# Designing a nanobody against a plant MIF homolog

Our target is a macrophage migration inhibitory factor (MIF) homolog from Pentapetalae.

Target sequence: MPCLYISTNINLDGVNIDPIFSQATTAVSTIIGKPEKFVMVILKGSVPISFEGNKEPAAYAEIVSMGGINSEVKRKLINTLGTILQSNLSIPRTRFFLKVFDTTVFRTKSKM

Starting nanobody, numbered sequentially along the chain: QVQLVESGGGLVQPGGSLRLSCAASGSISNVYAIGWYRQAPGEQRESVASMFDGEIIWYADSVKGRFTISRDNAKNTVALQMNSLKPEDTAVYYCHAAIERGGRSRQYWGQGTQVTVSS

Every structure and change in binding here is a computer prediction, not an experimental observation.

## 1. Asp53→Leu + Trp58→Met

We begin in the nanobody's CDR2 loop, with the starting design as the reference. Asp53 grazes the target's Asn79 and Thr80, while Trp58 lies against Ser22 and Gln23 and hydrogen-bonds to Ser22.

The pair is predicted to weaken binding sharply, and no reliable pose emerges. Losing tryptophan's broad ring is a plausible cause, though we cannot separate the two substitutions.

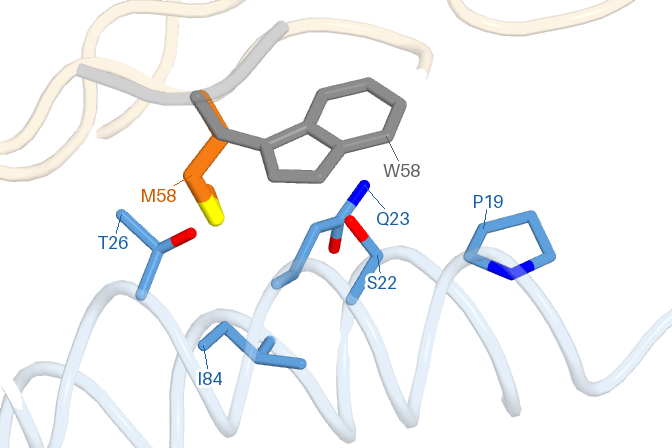
Trp58→Met overlaid on the earlier pose near Ser22 and Gln23, with the old side chain gray, the new one orange and target residues blue. Only one of the repeated predictions is pictured each time, with dashes for its possible hydrogen bonds; a bond that most other predictions lack is treated as absent in the text.

## 2. Phe52→Asn + Asp53→Asn

Next door to the loosely engaged Asp53, CDR2's Phe52 rests on the target's Gln23, Thr80, Thr83 and Ile84.

Predicted binding is again far weaker, with no convincing complex. A small amide probably cannot cover that partly nonpolar patch, although Asn53 may share the blame.

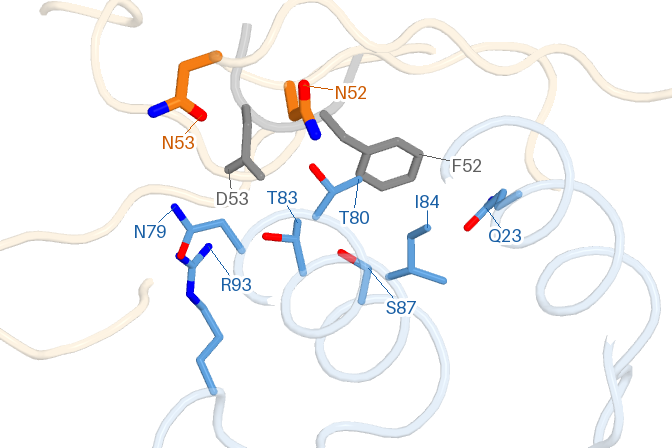
Phe52→Asn + Asp53→Asn overlaid on the earlier pose near Gln23, Asn79, Thr80, Thr83 and Ile84.

## 3. Phe52→Gln

Now we change only the ring that sits on Thr80, Thr83 and their neighbors.

This alone is predicted to weaken binding greatly, leaving the pose uncertain. The threonine methyl groups and Ile84 seem to need a hydrophobic partner.

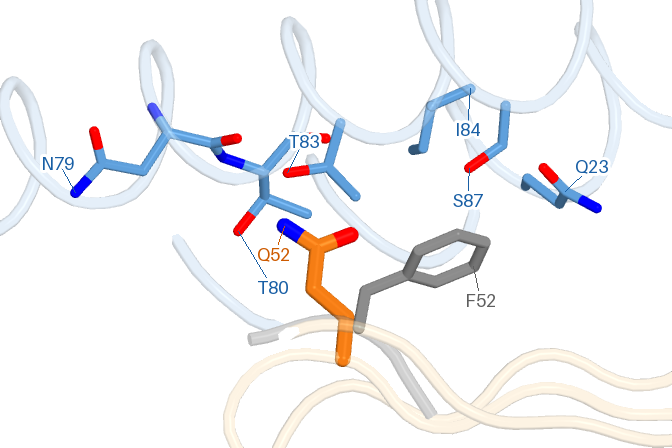
Phe52→Gln overlaid on the earlier pose near Gln23, Thr80, Thr83 and Ile84.

## 4. Asp53→Met

Back to Asp53, whose charged side chain only brushes the target's Asn79 and Thr80.

Methionine is predicted to strengthen binding, and this mutant becomes the reference. Met53 settles against Asn79, suggesting that a longer, flexible, neutral chain reaches surface that aspartate leaves unused.

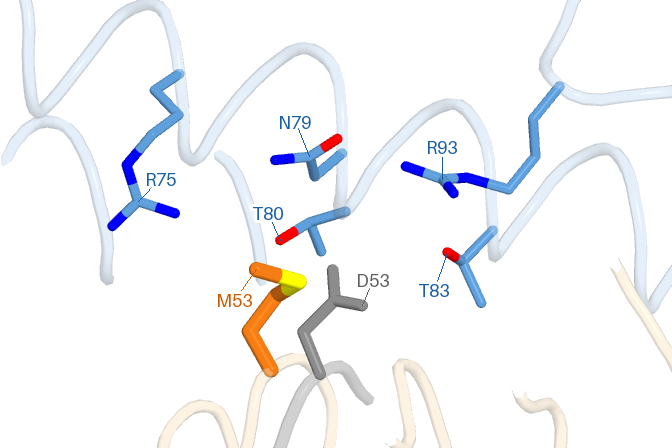
Asp53→Met beside the target's Asn79 and Thr80.

## 5. Glu55→Asn + Ile56→Arg

Further along CDR2, Glu55 forms a salt bridge with the target's Lys76, and Ile56 leans on Thr30 and Ile31.

We get a large predicted loss of binding and no trustworthy pose. The mutant removes a charge pair and puts a positive charge by a hydrophobic patch; either could be responsible.

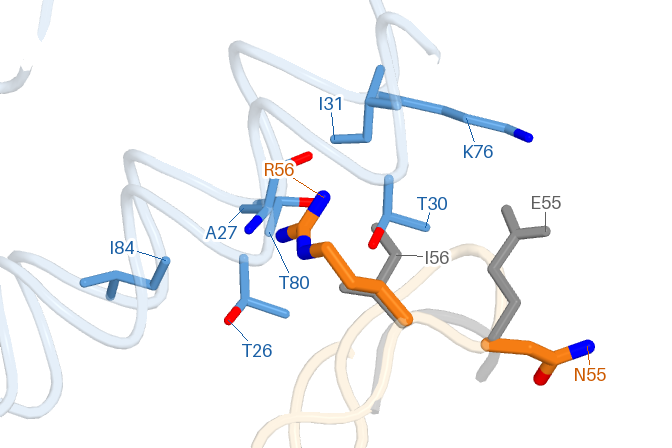
Glu55→Asn + Ile56→Arg overlaid on the earlier pose near Thr30, Ile31 and Lys76.

## 6. Tyr32→His + Ala33→Ser

Let's turn to CDR1. Tyr32 presses against the target's Thr83 and Arg93, and Ala33 skims Thr83.

Together, the substitutions are predicted to strengthen binding, so we carry both forward. His32 keeps the Thr83 contact and hydrogen-bonds to Arg93, while Ser33 remains marginal. That new bond may help, but neither substitution is tested alone.

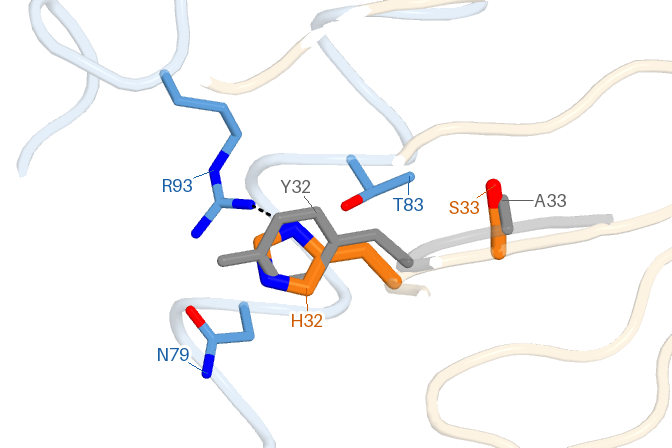
Tyr32→His + Ala33→Ser near the target's Asn79, Thr83 and Arg93.

## 7. His32→Gly + Trp58→Tyr

Here two rings change: His32, which meets the target's Thr83 and Arg93, and Trp58, now covering Ser22, Gln23 and Thr26.

Binding is predicted to weaken substantially. Tyr58 reproduces tryptophan's contacts, but Gly32 hardly reaches Thr83 and Gln86. The pose shifts, and despite new contacts elsewhere, CDR3 loses packing against Gln86 and Arg93. The missing histidine is a suspect, though tyrosine is not cleared.

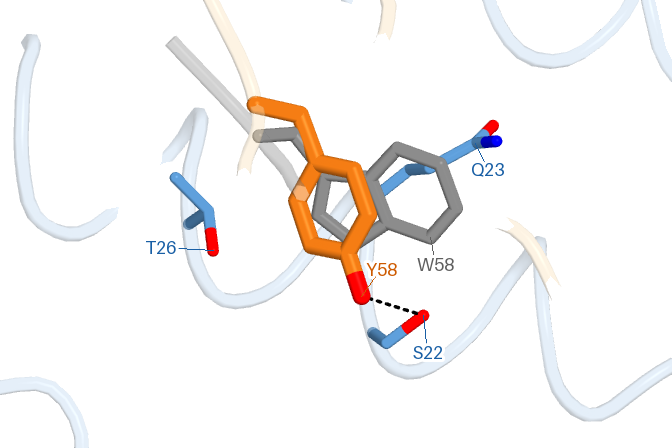
Trp58→Tyr beside the target's Ser22, Gln23 and Thr26.

## 8. Ile56→Val

What if we trim one carbon from Ile56, which touches the target's Thr30 and Ile31?

Predicted binding is essentially unchanged, and the reference keeps isoleucine. Val56 holds both contacts and also meets Thr26 and Ala27. Apparently either compact, branched side chain suits this helix.

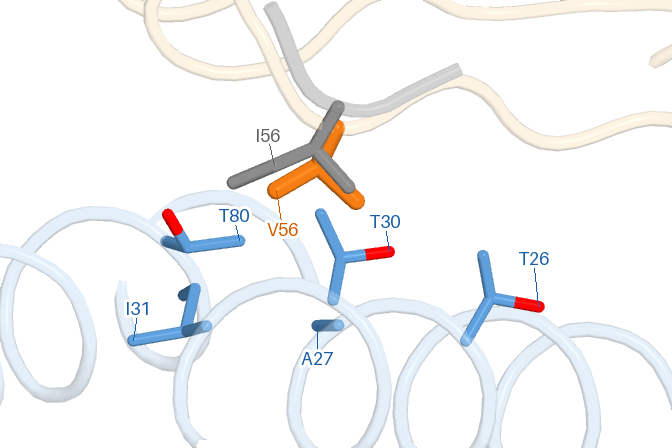
Ile56→Val near the target's Thr26, Ala27, Thr30 and Ile31.

## 9. Glu55→Asp + Ser105→Ala

Glu55 pairs with the target's Lys76. Over in CDR3, Ser105 hydrogen-bonds to Gln86 and sits against Arg93.

This combination is predicted to weaken binding. Asp55 preserves the salt bridge, but Ala105 makes only glancing contact. The nanobody's Ser47 also loses its bond to Gln23, and Gln107 its packing on Gln86. The missing hydroxyl may matter, as may the shorter acid.

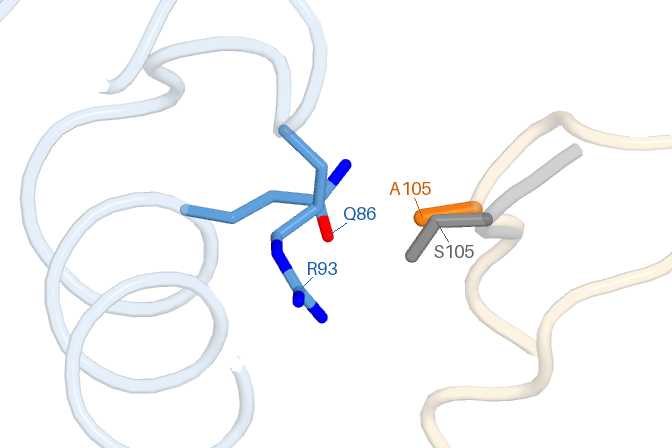
Ser105→Ala beside the target's Gln86 and Arg93.

## 10. Ile56→Met

We return to Ile56, on the target's Thr30 and Ile31, with an unbranched replacement.

The model predicts much weaker binding. Met56 spreads across Gln23, Thr26, Ala27, Thr30 and Thr80 but leaves Ile31. Notice the neighbors: Met53 comes off Asn79, and the Glu55–Lys76 salt bridge breaks. The longer chain probably unsettles CDR2.

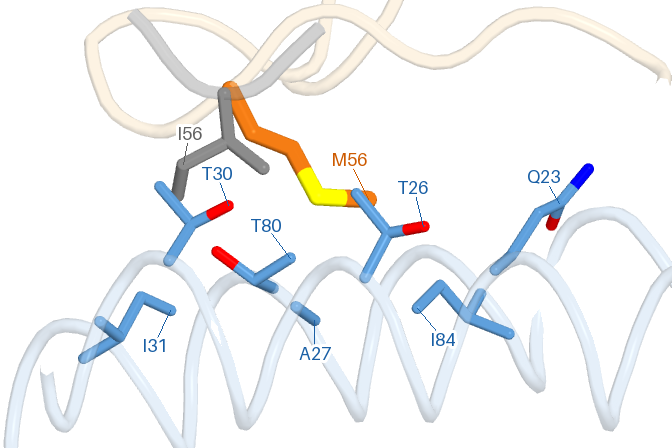
Ile56→Met near the target's Gln23, Thr26, Ala27, Thr30, Ile31 and Thr80.

## 11. Phe52→Ser

In the current reference, Phe52 covers the target's Thr80, Thr83 and Ile84.

With serine, predicted binding falls steeply and the nanobody cannot be reliably placed. Like the amides, it presumably offers too little nonpolar surface.

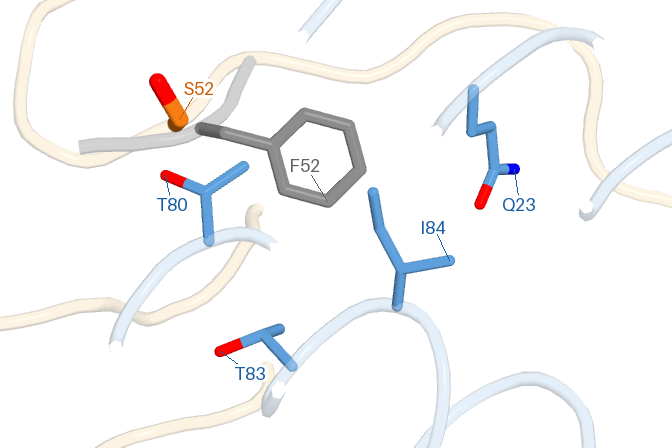
Phe52→Ser overlaid on the earlier pose near Thr80, Thr83 and Ile84.

## 12. Ala98→Leu

Near the start of CDR3, Ala98 scarcely reaches the target's Thr83 and Gln86.

Leucine is predicted to strengthen binding, giving us a new reference. Leu98 nestles against Gln86 and Ser87, likely filling spare room. The nanobody's Tyr37 gains a hydrogen bond to Ser87, although Phe52 slips off Thr80, Trp58 leaves Thr26, and Ser47 loses its bond to Gln23.

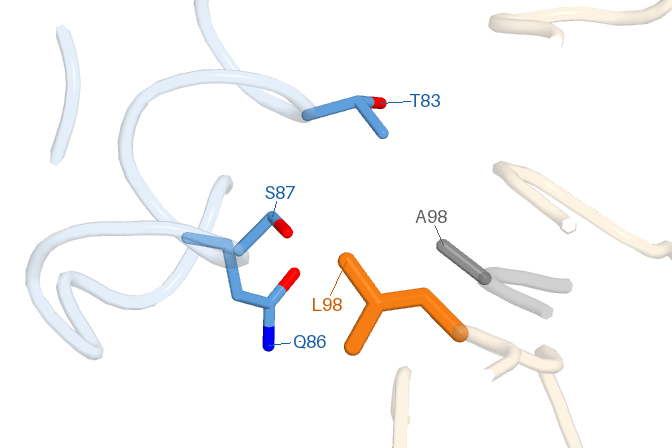
Ala98→Leu near the target's Thr83, Gln86 and Ser87.

## 13. Leu98→Glu

Suppose that same position, now against the target's Gln86 and Ser87, carries a charge.

Predicted binding weakens. Yet Glu98 hydrogen-bonds to Thr83 and forms a salt bridge with Arg93. It gives up leucine's packing, and Tyr37 loses its bond to Ser87. The new polar contacts may not repay those losses and the cost of stripping water from a carboxylate.

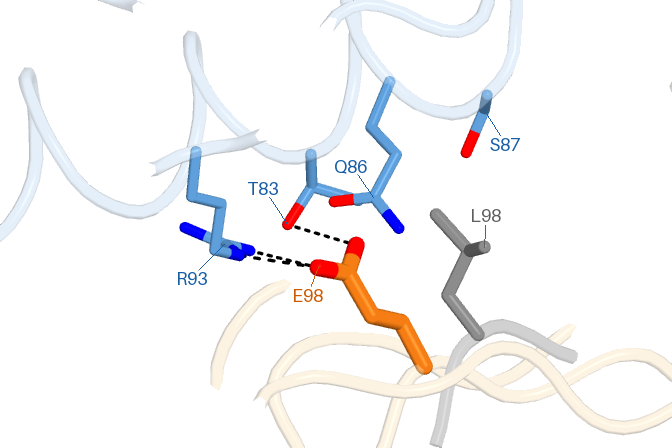
Leu98→Glu near the target's Thr83, Gln86, Ser87 and Arg93.

## 14. Trp58→Thr

Trp58 currently spans the target's Pro19, Ser22 and Gln23, with its hydrogen bond to Ser22 intact.

Threonine is predicted to weaken binding severely. It touches Gln23 and Thr26 but abandons Pro19 and Ser22, and Ser105 loses a backbone bond to Gln86. This single substitution suggests that the large ring is an anchor.

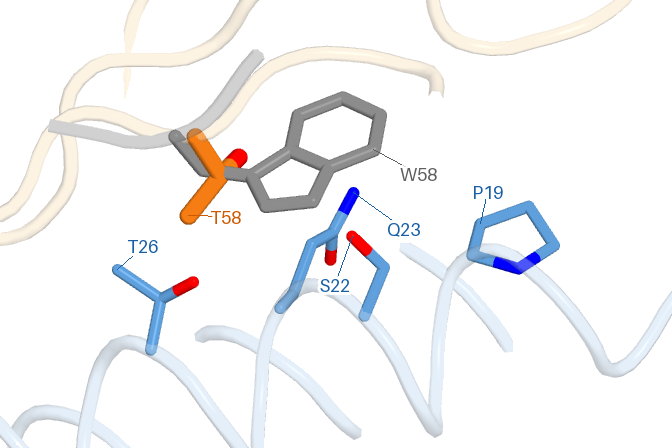
Trp58→Thr near the target's Pro19, Ser22, Gln23 and Thr26.

## 15. Phe52→Trp + Leu98→Ile

Phe52 now lies on the target's Gln23, Thr83 and Ile84, and Leu98 on Gln86 and Ser87.

The pair is predicted to strengthen binding and becomes the reference. Trp52 keeps Gln23 and Ile84, adds Ala27 and Thr80, and leaves Thr83, which Ile98 picks up alongside Gln86 and Ser87. His32 gains a hydrogen bond to Asn79, while Tyr37 loses its bond to Ser87. The two side chains may share the surface better, but we cannot credit either alone.

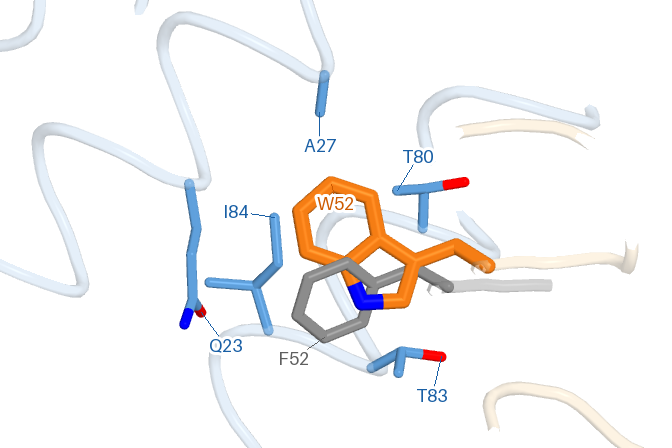
Phe52→Trp near the target's Gln23, Ala27, Thr80, Thr83 and Ile84.

## 16. Ser105→His

Ser105 hydrogen-bonds to the target's Gln86 through both backbone and side chain, and also contacts Arg93.

Histidine makes little difference to predicted binding, so serine stays. His105 retains the backbone bond and the Arg93 contact, while His32 moves its hydrogen bond from Asn79 to Arg93. Serine's hydroxyl therefore looks replaceable, at least by histidine.

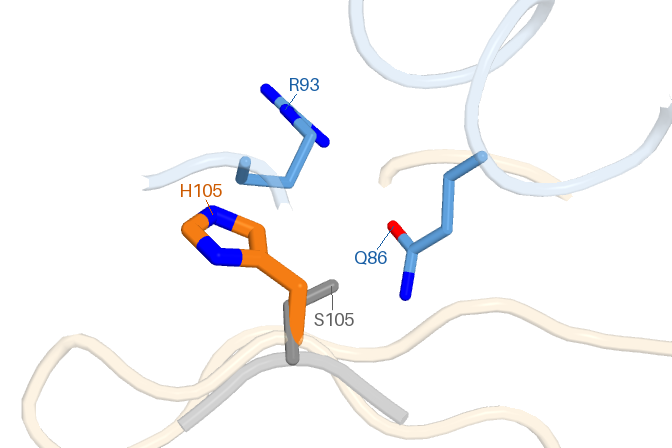
Ser105→His beside the target's Gln86 and Arg93.

## What this target wants

Our best design is mutant 15, carrying Tyr32→His + Ala33→Ser + Phe52→Trp + Asp53→Met + Ala98→Ile. Its interface is modelled with confidence, and it is predicted to bind far more strongly than the starting nanobody.

Final sequence: QVQLVESGGGLVQPGGSLRLSCAASGSISNVHSIGWYRQAPGEQRESVASMWMGEIIWYADSVKGRFTISRDNAKNTVALQMNSLKPEDTAVYYCHAIIERGGRSRQYWGQGTQVTVSS

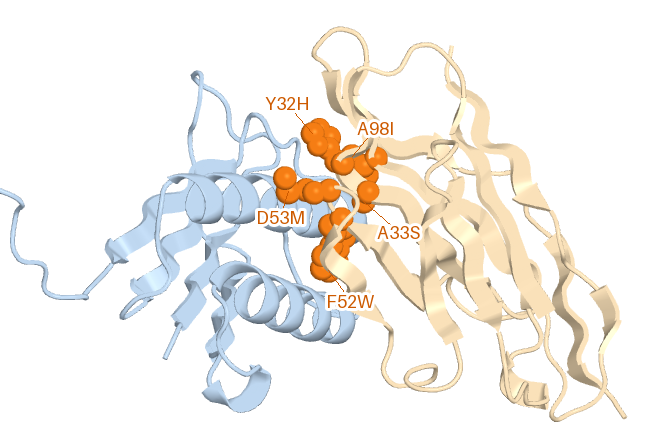
The final complex, with the target pale blue, the nanobody pale orange and side chains that differ from the start as orange spheres.

So what do the predictions favor? First, large aromatics in CDR2: tryptophan or phenylalanine at 52, over the target's Gln23, Thr80 and Ile84, and tryptophan at 58, against Ser22 and Gln23. Around them, they favor methionine at 53, reaching Asn79, and isoleucine or valine at 56, on Thr30 and Ile31. CDR3 position 98 does best with leucine or isoleucine against Gln86 and Ser87.

The favored polar contacts are Glu55 with the target's Lys76, His32 (introduced with Ser33) near Asn79 and Arg93, and serine or histidine at 105, bonding to Gln86.

The predictions argue against small or polar residues at 52, shrinking 58, methionine at 56 and glutamate at 98. On this surface, an extra contact or salt bridge does not appear to make up for a poorer fit.